User: The target is a histidine kinase/HSP90-like ATPase domain-containing protein from Bacillota, possibly just one domain of it.

Target sequence: MNREKFNFIVPAKAENLSMVRLTTSAIASKSNFSIEKIEDLKLCISEICNIIIKSESSEVFNIEYFLESEEIEVSIVGLEKPKQELEDIEMSKMILKALIEDVTFSKDHIKIRLIV

Starting binder sequence: MTEEELEKKYLKDLKFDGERKEEYLKRVAIKSKEKGDDETFENIYKAMIKSLENSVKRSEKKLAKFGALAEKQIKLAIKFIKKLEKIHEEFKAS

This is the structural model for those sequences.
Amino acid sequence: MNREKFNFIVPAKAENLSMVRLTTSAIASKSNFSIEKIEDLKLCISEICNIIIKSESSEVFNIEYFLESEEIEVSIVGLEKPKQELEDIEMSKMILKALIEDVTFSKDHIKIRLIV
Amino acid sequence: MTEEELEKKYLKDLKFDGERKEEYLKRVAIKSKEKGDDETFENIYKAMIKSLENSVKRSEKKLAKFGALAEKQIKLAIKFIKKLEKIHEEFKAS
């Protein structure tokens, strides 16, 4: 009804992180988020993408955005078992939770919710 | 990919990771002060410093084999340790 869905898929490579950040900014800007909140969202999505690259848990960044008037939900989906254990994974989780309160780590996806 | 090419890639990755850590810690400092949550900042800061110190140790072991590249890796990791220390000092003073 008022919920718009956006899908974005690119190869899981560091060279595509700027494209992910630009896309995230463009979508989140359709709602009334502060610049500060949009920057925090972009940092969180970038760190999740870095986790995917380092852990080799997907060959793509497969990102679903769900946008409402006062909320954005971003799901990075299609994750498989990590092929490499990350030395810094617990540090990354602490950073994500410090920047955005609503971050969920699941078996096959990571979800962020940001409320205006 | 040769061993030297892998070490050059590691140097580039270390620079990228260091710049990320600096940016993240600055944002975490702001959020932690807003919430009065010094413990979260301290835990993240300590984890970042430990990660960079481990990079120095790994690169020191490489000096005999990759001399100049390992030296750049050590200098770069130390540079970011100092940047994080400055953020930590400012956080404690605020």

Expert: Every structure and every effect on binding here is a computational prediction, not a measurement.

User: Does leucine in place of the binder's Lys62 strengthen binding?

Expert: No, predicted binding gets far weaker than for the starting design, which remains the reference. Lys62, on the second helix, has no steady contact with the target, yet with leucine the complex cannot be modelled reliably. The contacts don't explain why.

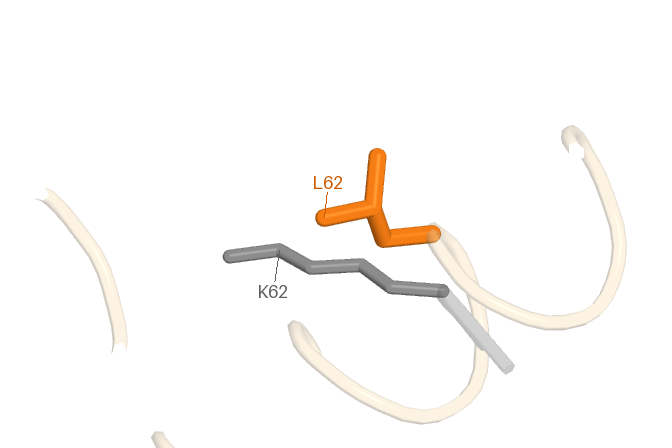
Leucine in place of Lys62, with the old side chain gray and the new one orange; target residues, blue in these close-ups, are too distant to appear. Throughout, dashed lines are the polar contacts of just the one model drawn; the description keeps to bonds found in a majority of the models.

User: Is the variant with tyrosine in place of the binder's Phe66 better, worse or a tie?

Expert: Far worse, as predicted. This second-helix phenylalanine has no lasting target contact, but adding a hydroxyl leaves the binder's placement uncertain. The cause may lie within the binder's own fold.

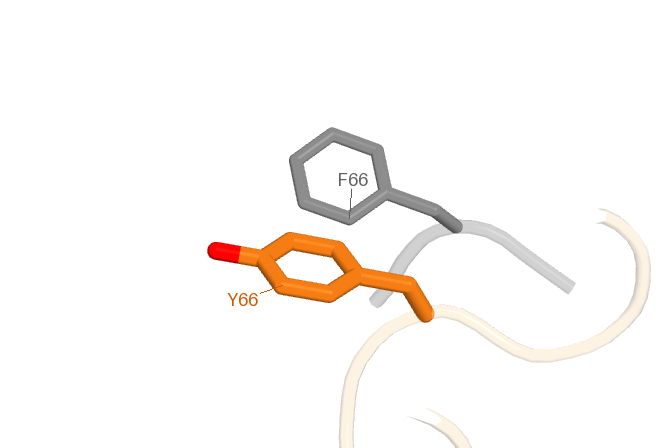
Tyrosine in place of Phe66, with no target residue near enough to draw.

User: Is binding lost with histidine in place of the binder's Asn54?

Expert: No, predicted binding improves, and this variant becomes the reference. Asn54, on the second helix, hydrogen-bonds to the target's Glu87, whereas histidine only grazes it. That bond appears dispensable, though its loss doesn't explain the gain.

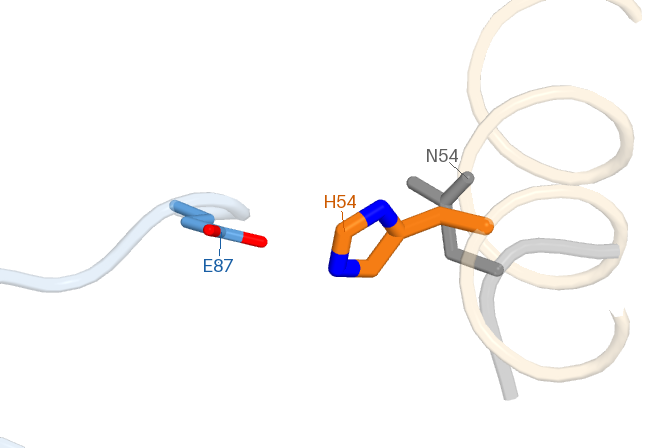
Histidine in place of Asn54, with the target's Glu87.

User: Does leucine in place of the binder's Tyr10 strengthen binding?

Expert: No, binding is expected to be far weaker. Tyr10, on the first helix, makes no steady target contact, yet leucine leaves no dependable binding arrangement. The ring may support the binder's structure, but the contacts cannot tell us.

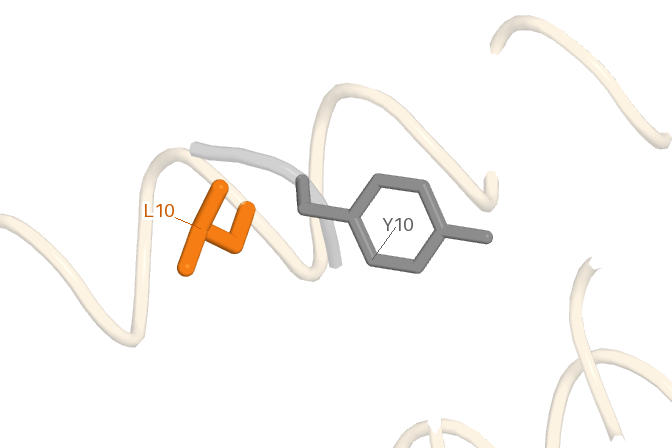
Leucine in place of Tyr10, with no target residue in range.

User: How would you tag tyrosine in place of the binder's Arg27: better, worse or tie?

Expert: Far worse, by prediction. Arg27, on the first helix, forms a salt bridge with the target's Asp40 and lies against Glu36 and Leu43. Tyrosine keeps only Leu43, so losing a positive charge beside acidic residues probably hurts.

Elsewhere, the binder's Lys35 loses its salt bridge to the target's Glu101, and the binder's Asp17 comes near the target's like-charged Asp88. New contacts from the binder's Arg20 to the target's Asn50, and from its Tyr24 to the backbone of the target's Glu47, don't compensate.

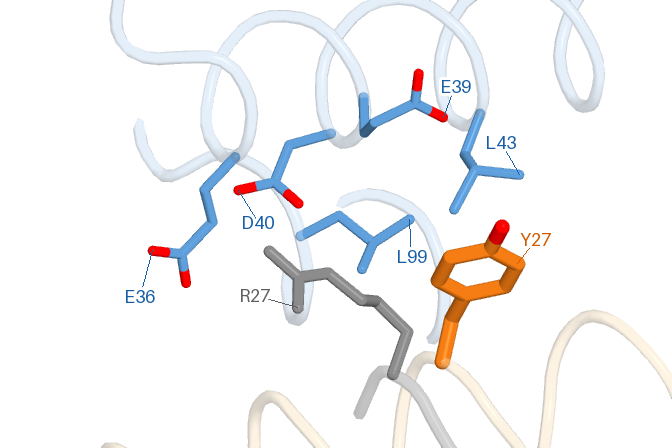
Tyrosine in place of Arg27, with the target's Glu36, Glu39, Asp40, Leu43 and Leu99.

User: Is binding lost with serine in place of the binder's His54?

Expert: Yes, predicted binding declines sharply. Histidine only brushes the target's Glu87, yet with serine the binder has no reliable placement. Serine is smaller than both asparagine and histidine, so size may matter here, though so light a contact hardly explains the drop.

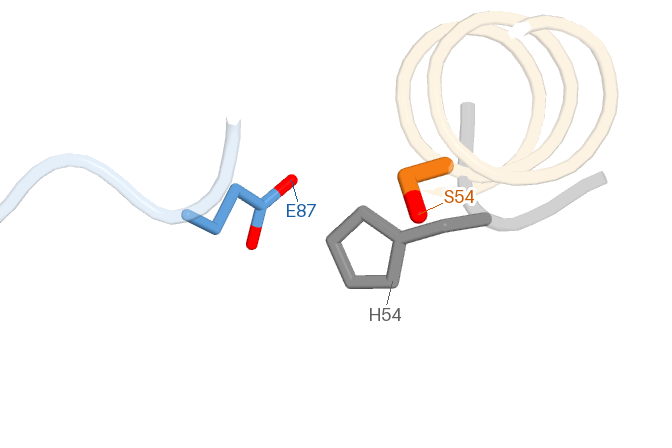
Serine in place of His54, with the target's Glu87.

User: Does isoleucine in place of the binder's Lys21 strengthen binding?

Expert: No, predicted binding stays about the same, and lysine is kept. On the first helix, Lys21 rests against the target's Met91, which the shorter isoleucine scarcely reaches. Neither the charge nor that close fit seems essential.

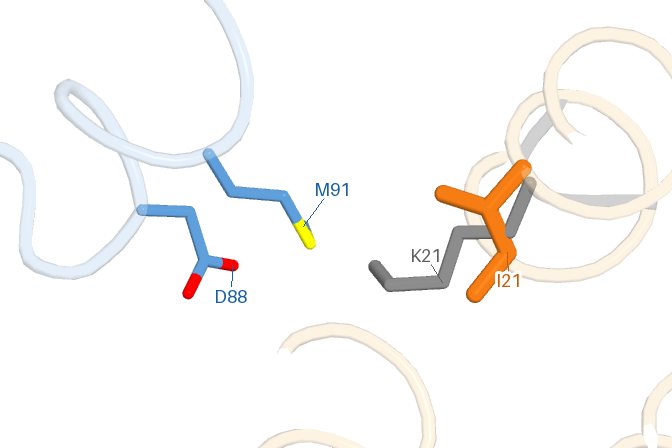
Isoleucine in place of Lys21, with the target's Asp88 and Met91.

User: Better, worse or tie for leucine in place of the binder's Arg27?

Expert: Worse, in the prediction. Like tyrosine, leucine still meets the target's Leu43 but gives up Glu36 and the Asp40 salt bridge. The binder's Lys35 also sits less closely against the target's Glu101. Both replacements suggest that hydrophobic contact cannot stand in for arginine's charge and reach.

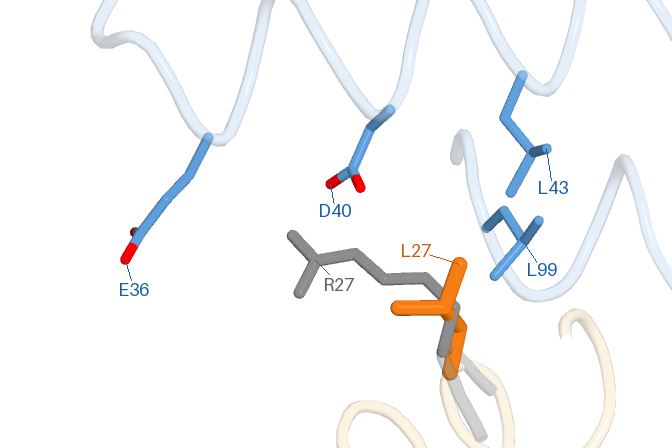
Leucine in place of Arg27, with the target's Glu36, Asp40, Leu43 and Leu99.

User: Is binding lost with glutamate in place of the binder's Lys50?

Expert: Yes, computed binding declines. Neither side chain at this second-helix position touches the target consistently. Reversing the charge might be unfavorable near an acidic target surface, but no direct contact shows that.

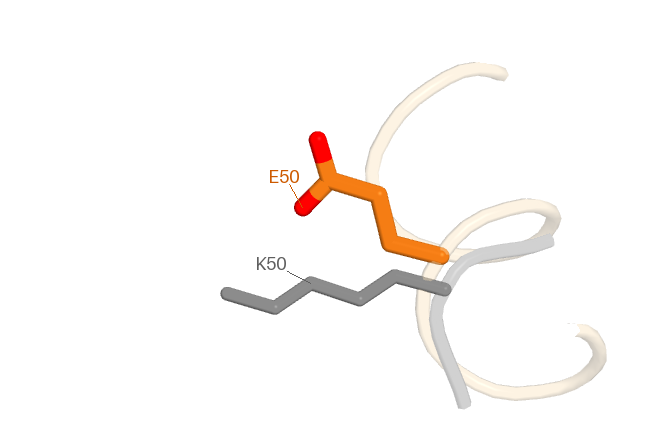
Glutamate in place of Lys50, with no target residue close enough to show.

User: Does serine in place of the binder's Tyr24 strengthen binding?

Expert: Yes, it strengthens predicted binding, giving a new reference that also carries His54. Tyr24, on the first helix, lies against the target's Leu43, Glu47 and Ile95 and hydrogen-bonds to Glu47. Serine only skims Leu43, Ile95 and Leu99.

However, the binder's Arg20, Val28 and Asn43 now meet the target's Asn50, Leu99 and Met94, respectively, although its Lys35 eases away from the target's Glu101. Removing the bulky ring may let the surrounding surfaces settle together.

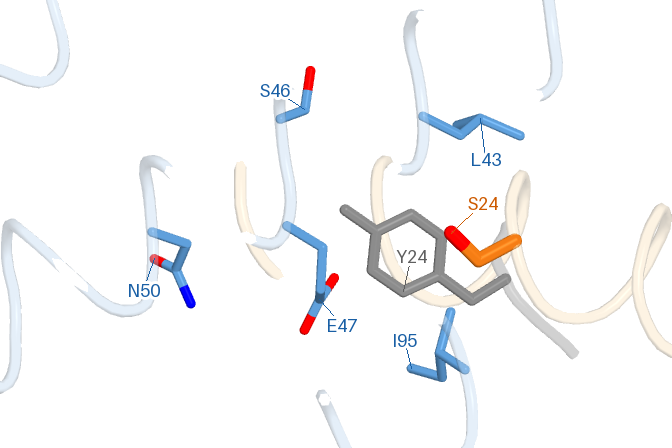
Serine in place of Tyr24, with the target's Leu43, Ser46, Glu47, Asn50 and Ile95.

User: Which tag fits tryptophan in place of the binder's Ile44: better, worse or tie?

Expert: Far worse, according to the prediction. Ile44, on the second helix, nestles against the target's Met94 and Ile95. Tryptophan also reaches Met91 and Ala98, and the binder's Ser24 gains a hydrogen bond to the target's Glu47. But the binder's Val28 loses the target's Ala98 and Leu99, and its Asn43 loses the target's Met94. The large ring probably props its neighbors away from this hydrophobic patch.

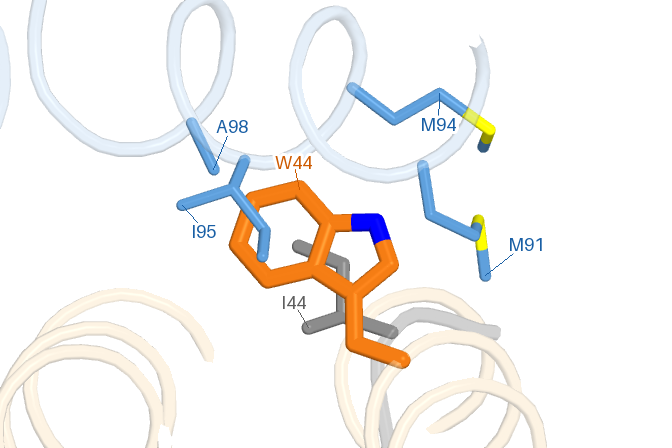
Tryptophan in place of Ile44, with the target's Met91, Met94, Ile95 and Ala98.

User: Is binding lost with alanine in place of the binder's Ser51?

Expert: No, predicted binding is preserved, and with no clear gain the reference keeps serine. Ser51, on the second helix, hydrogen-bonds to Asp88 in a target loop, which alanine only grazes. Meanwhile the binder's Ser24 settles against the target's Ile95, and its Asn43 leaves the target's Met94. The hydrogen bond seems to add little overall.

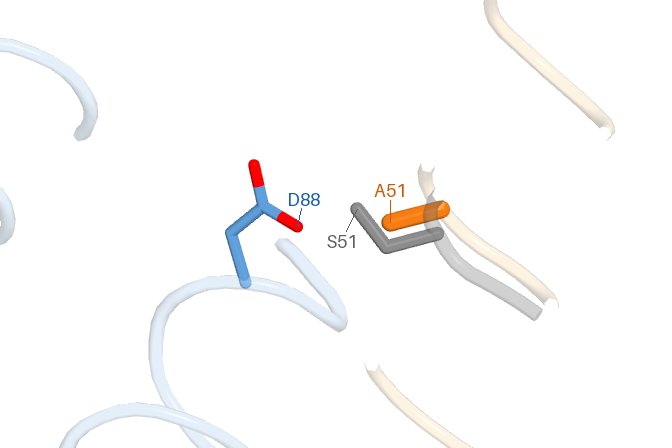
Alanine in place of Ser51, with the target's Asp88.

User: Does valine in place of the binder's Ile44 strengthen binding?

Expert: No, modelled binding gets weaker. Valine touches the target's Met94 and Ile95 just as isoleucine does, but being a carbon smaller, it probably fills the space less well. Together with tryptophan, this suggests a narrow preference in size.

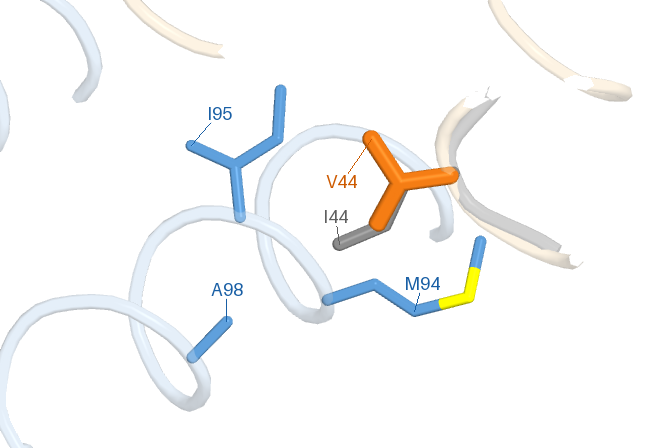
Valine in place of Ile44, with the target's Met94, Ile95 and Ala98.

User: Is methionine in place of the binder's Ser24 better, worse or a tie?

Expert: Worse, as computed. Methionine presses against the target's Glu47 and Ile95, where serine makes only glancing contact with Leu43, Ile95 and Leu99. Both methionine and tyrosine touch the target more firmly yet fare worse than serine, which suggests that this spot has little room to spare.

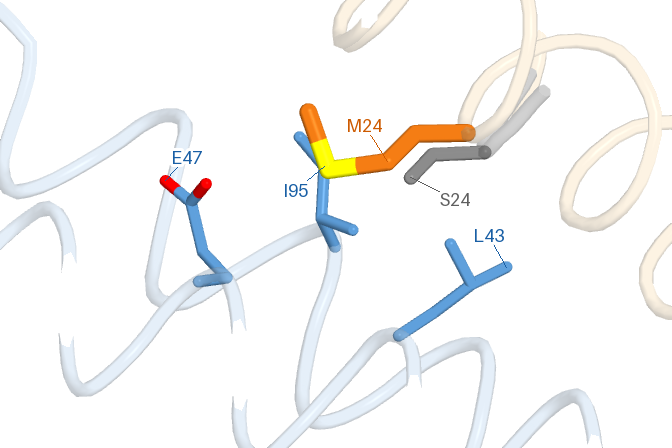
Methionine in place of Ser24, with the target's Leu43, Glu47 and Ile95.

User: Is binding lost with histidine in place of the binder's Ile44?

Expert: Yes, predicted binding falls steeply. Isoleucine's fit against the target's Met94 and Ile95 gives way to a complex that cannot be modelled with confidence. A flat, polar ring is probably a poor match for those hydrophobic side chains.

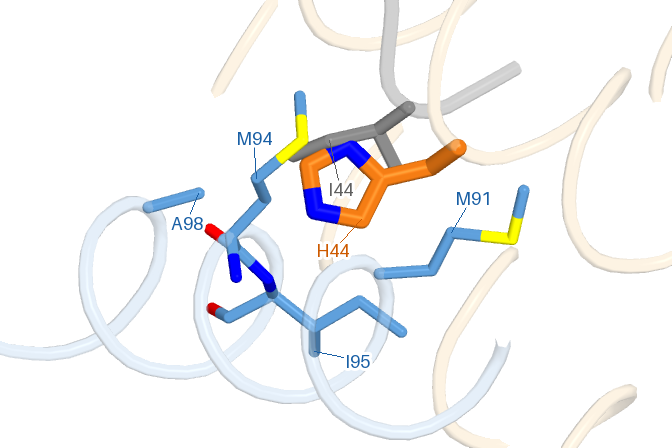
Histidine in place of Ile44, with the target's Met91, Met94, Ile95 and Ala98.

User: Does isoleucine in place of the binder's Ser55 strengthen binding?

Expert: Yes, predicted binding strengthens, and Ile55 joins Ser24 and His54 in the reference. Neither serine nor isoleucine at this second-helix position has a steady target contact, so the interface offers no explanation. Isoleucine might improve packing within the binder.

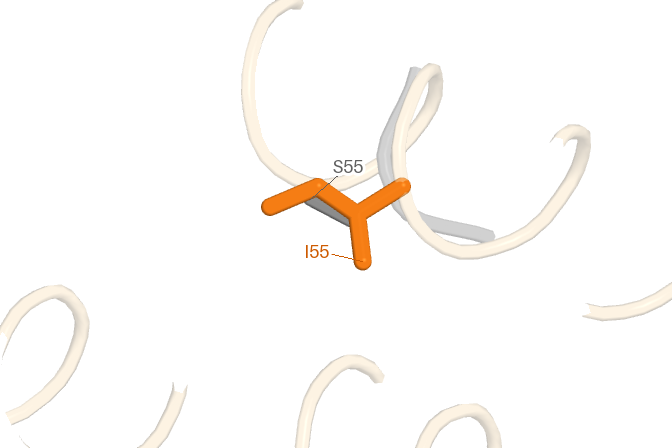
Isoleucine in place of Ser55, with no target residue near enough to draw.

User: Better, worse or tie for aspartate in place of the binder's Phe16?

Expert: Worse, by prediction. Phe16, on the first helix, leans on the target's Leu17, while aspartate holds no steady contact. A short, charged side chain presumably cannot cover that leucine as the aromatic ring does.

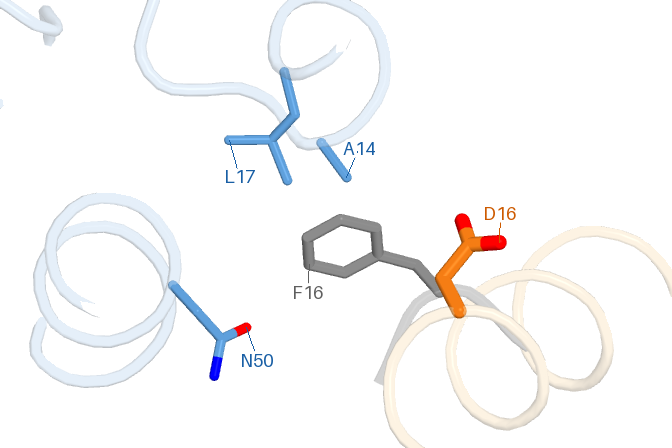
Aspartate in place of Phe16, with the target's Ala14, Leu17 and Asn50.

User: Which design comes out best overall?

Expert: The one with serine in place of Tyr24, histidine in place of Asn54 and isoleucine in place of Ser55. It is predicted to bind far better than the starting design, with a confidently modelled interface.

Final binder sequence: MTEEELEKKYLKDLKFDGERKEESLKRVAIKSKEKGDDETFENIYKAMIKSLEHIVKRSEKKLAKFGALAEKQIKLAIKFIKKLEKIHEEFKAS

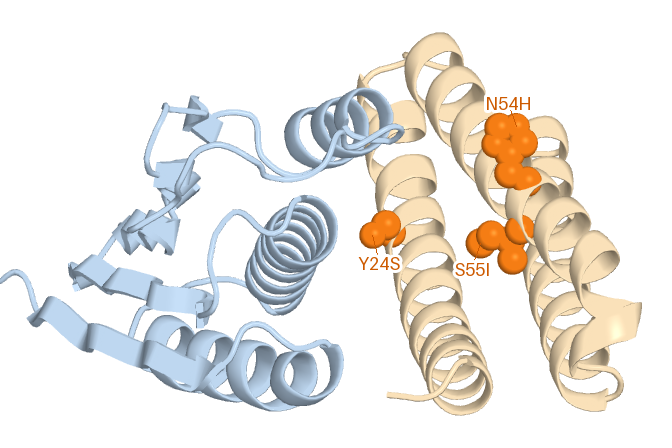
The final complex, with the target pale blue, the binder pale orange and the side chains that differ from the start as orange spheres.

User: What does this target want from a binder?

Expert: The predictions favor close-fitting hydrophobic side chains against the target's helical stretch of Met91, Met94, Ile95, Ala98 and Leu99. The binder supplies Val28, Ile44, Ala47 and Met48, with isoleucine preferred at 44 over smaller, bulkier or polar alternatives. The binder's Phe16 adds a hydrophobic contact with the target's Leu17.

They also favor positive charge facing the target's acidic residues, most clearly the binder's Arg27 at the target's Asp40. The binder's Arg20, Lys31 and Lys35 pair with the target's Glu47, Asp40 and Glu101, respectively, and the binder's Asp17 with the target's Lys54, though none of these is varied.

Elsewhere on the binder, they favor a small residue at 24, histidine at 54 and isoleucine at 55, while 21 tolerates isoleucine and 51 alanine. They weigh against bulk at 24 or 44, an uncharged residue at 27, serine at 54 and an acid at 16 or 50. They also caution against treating the binder's Tyr10, Lys62 and Phe66 as free to change merely because they make no steady contact with the target.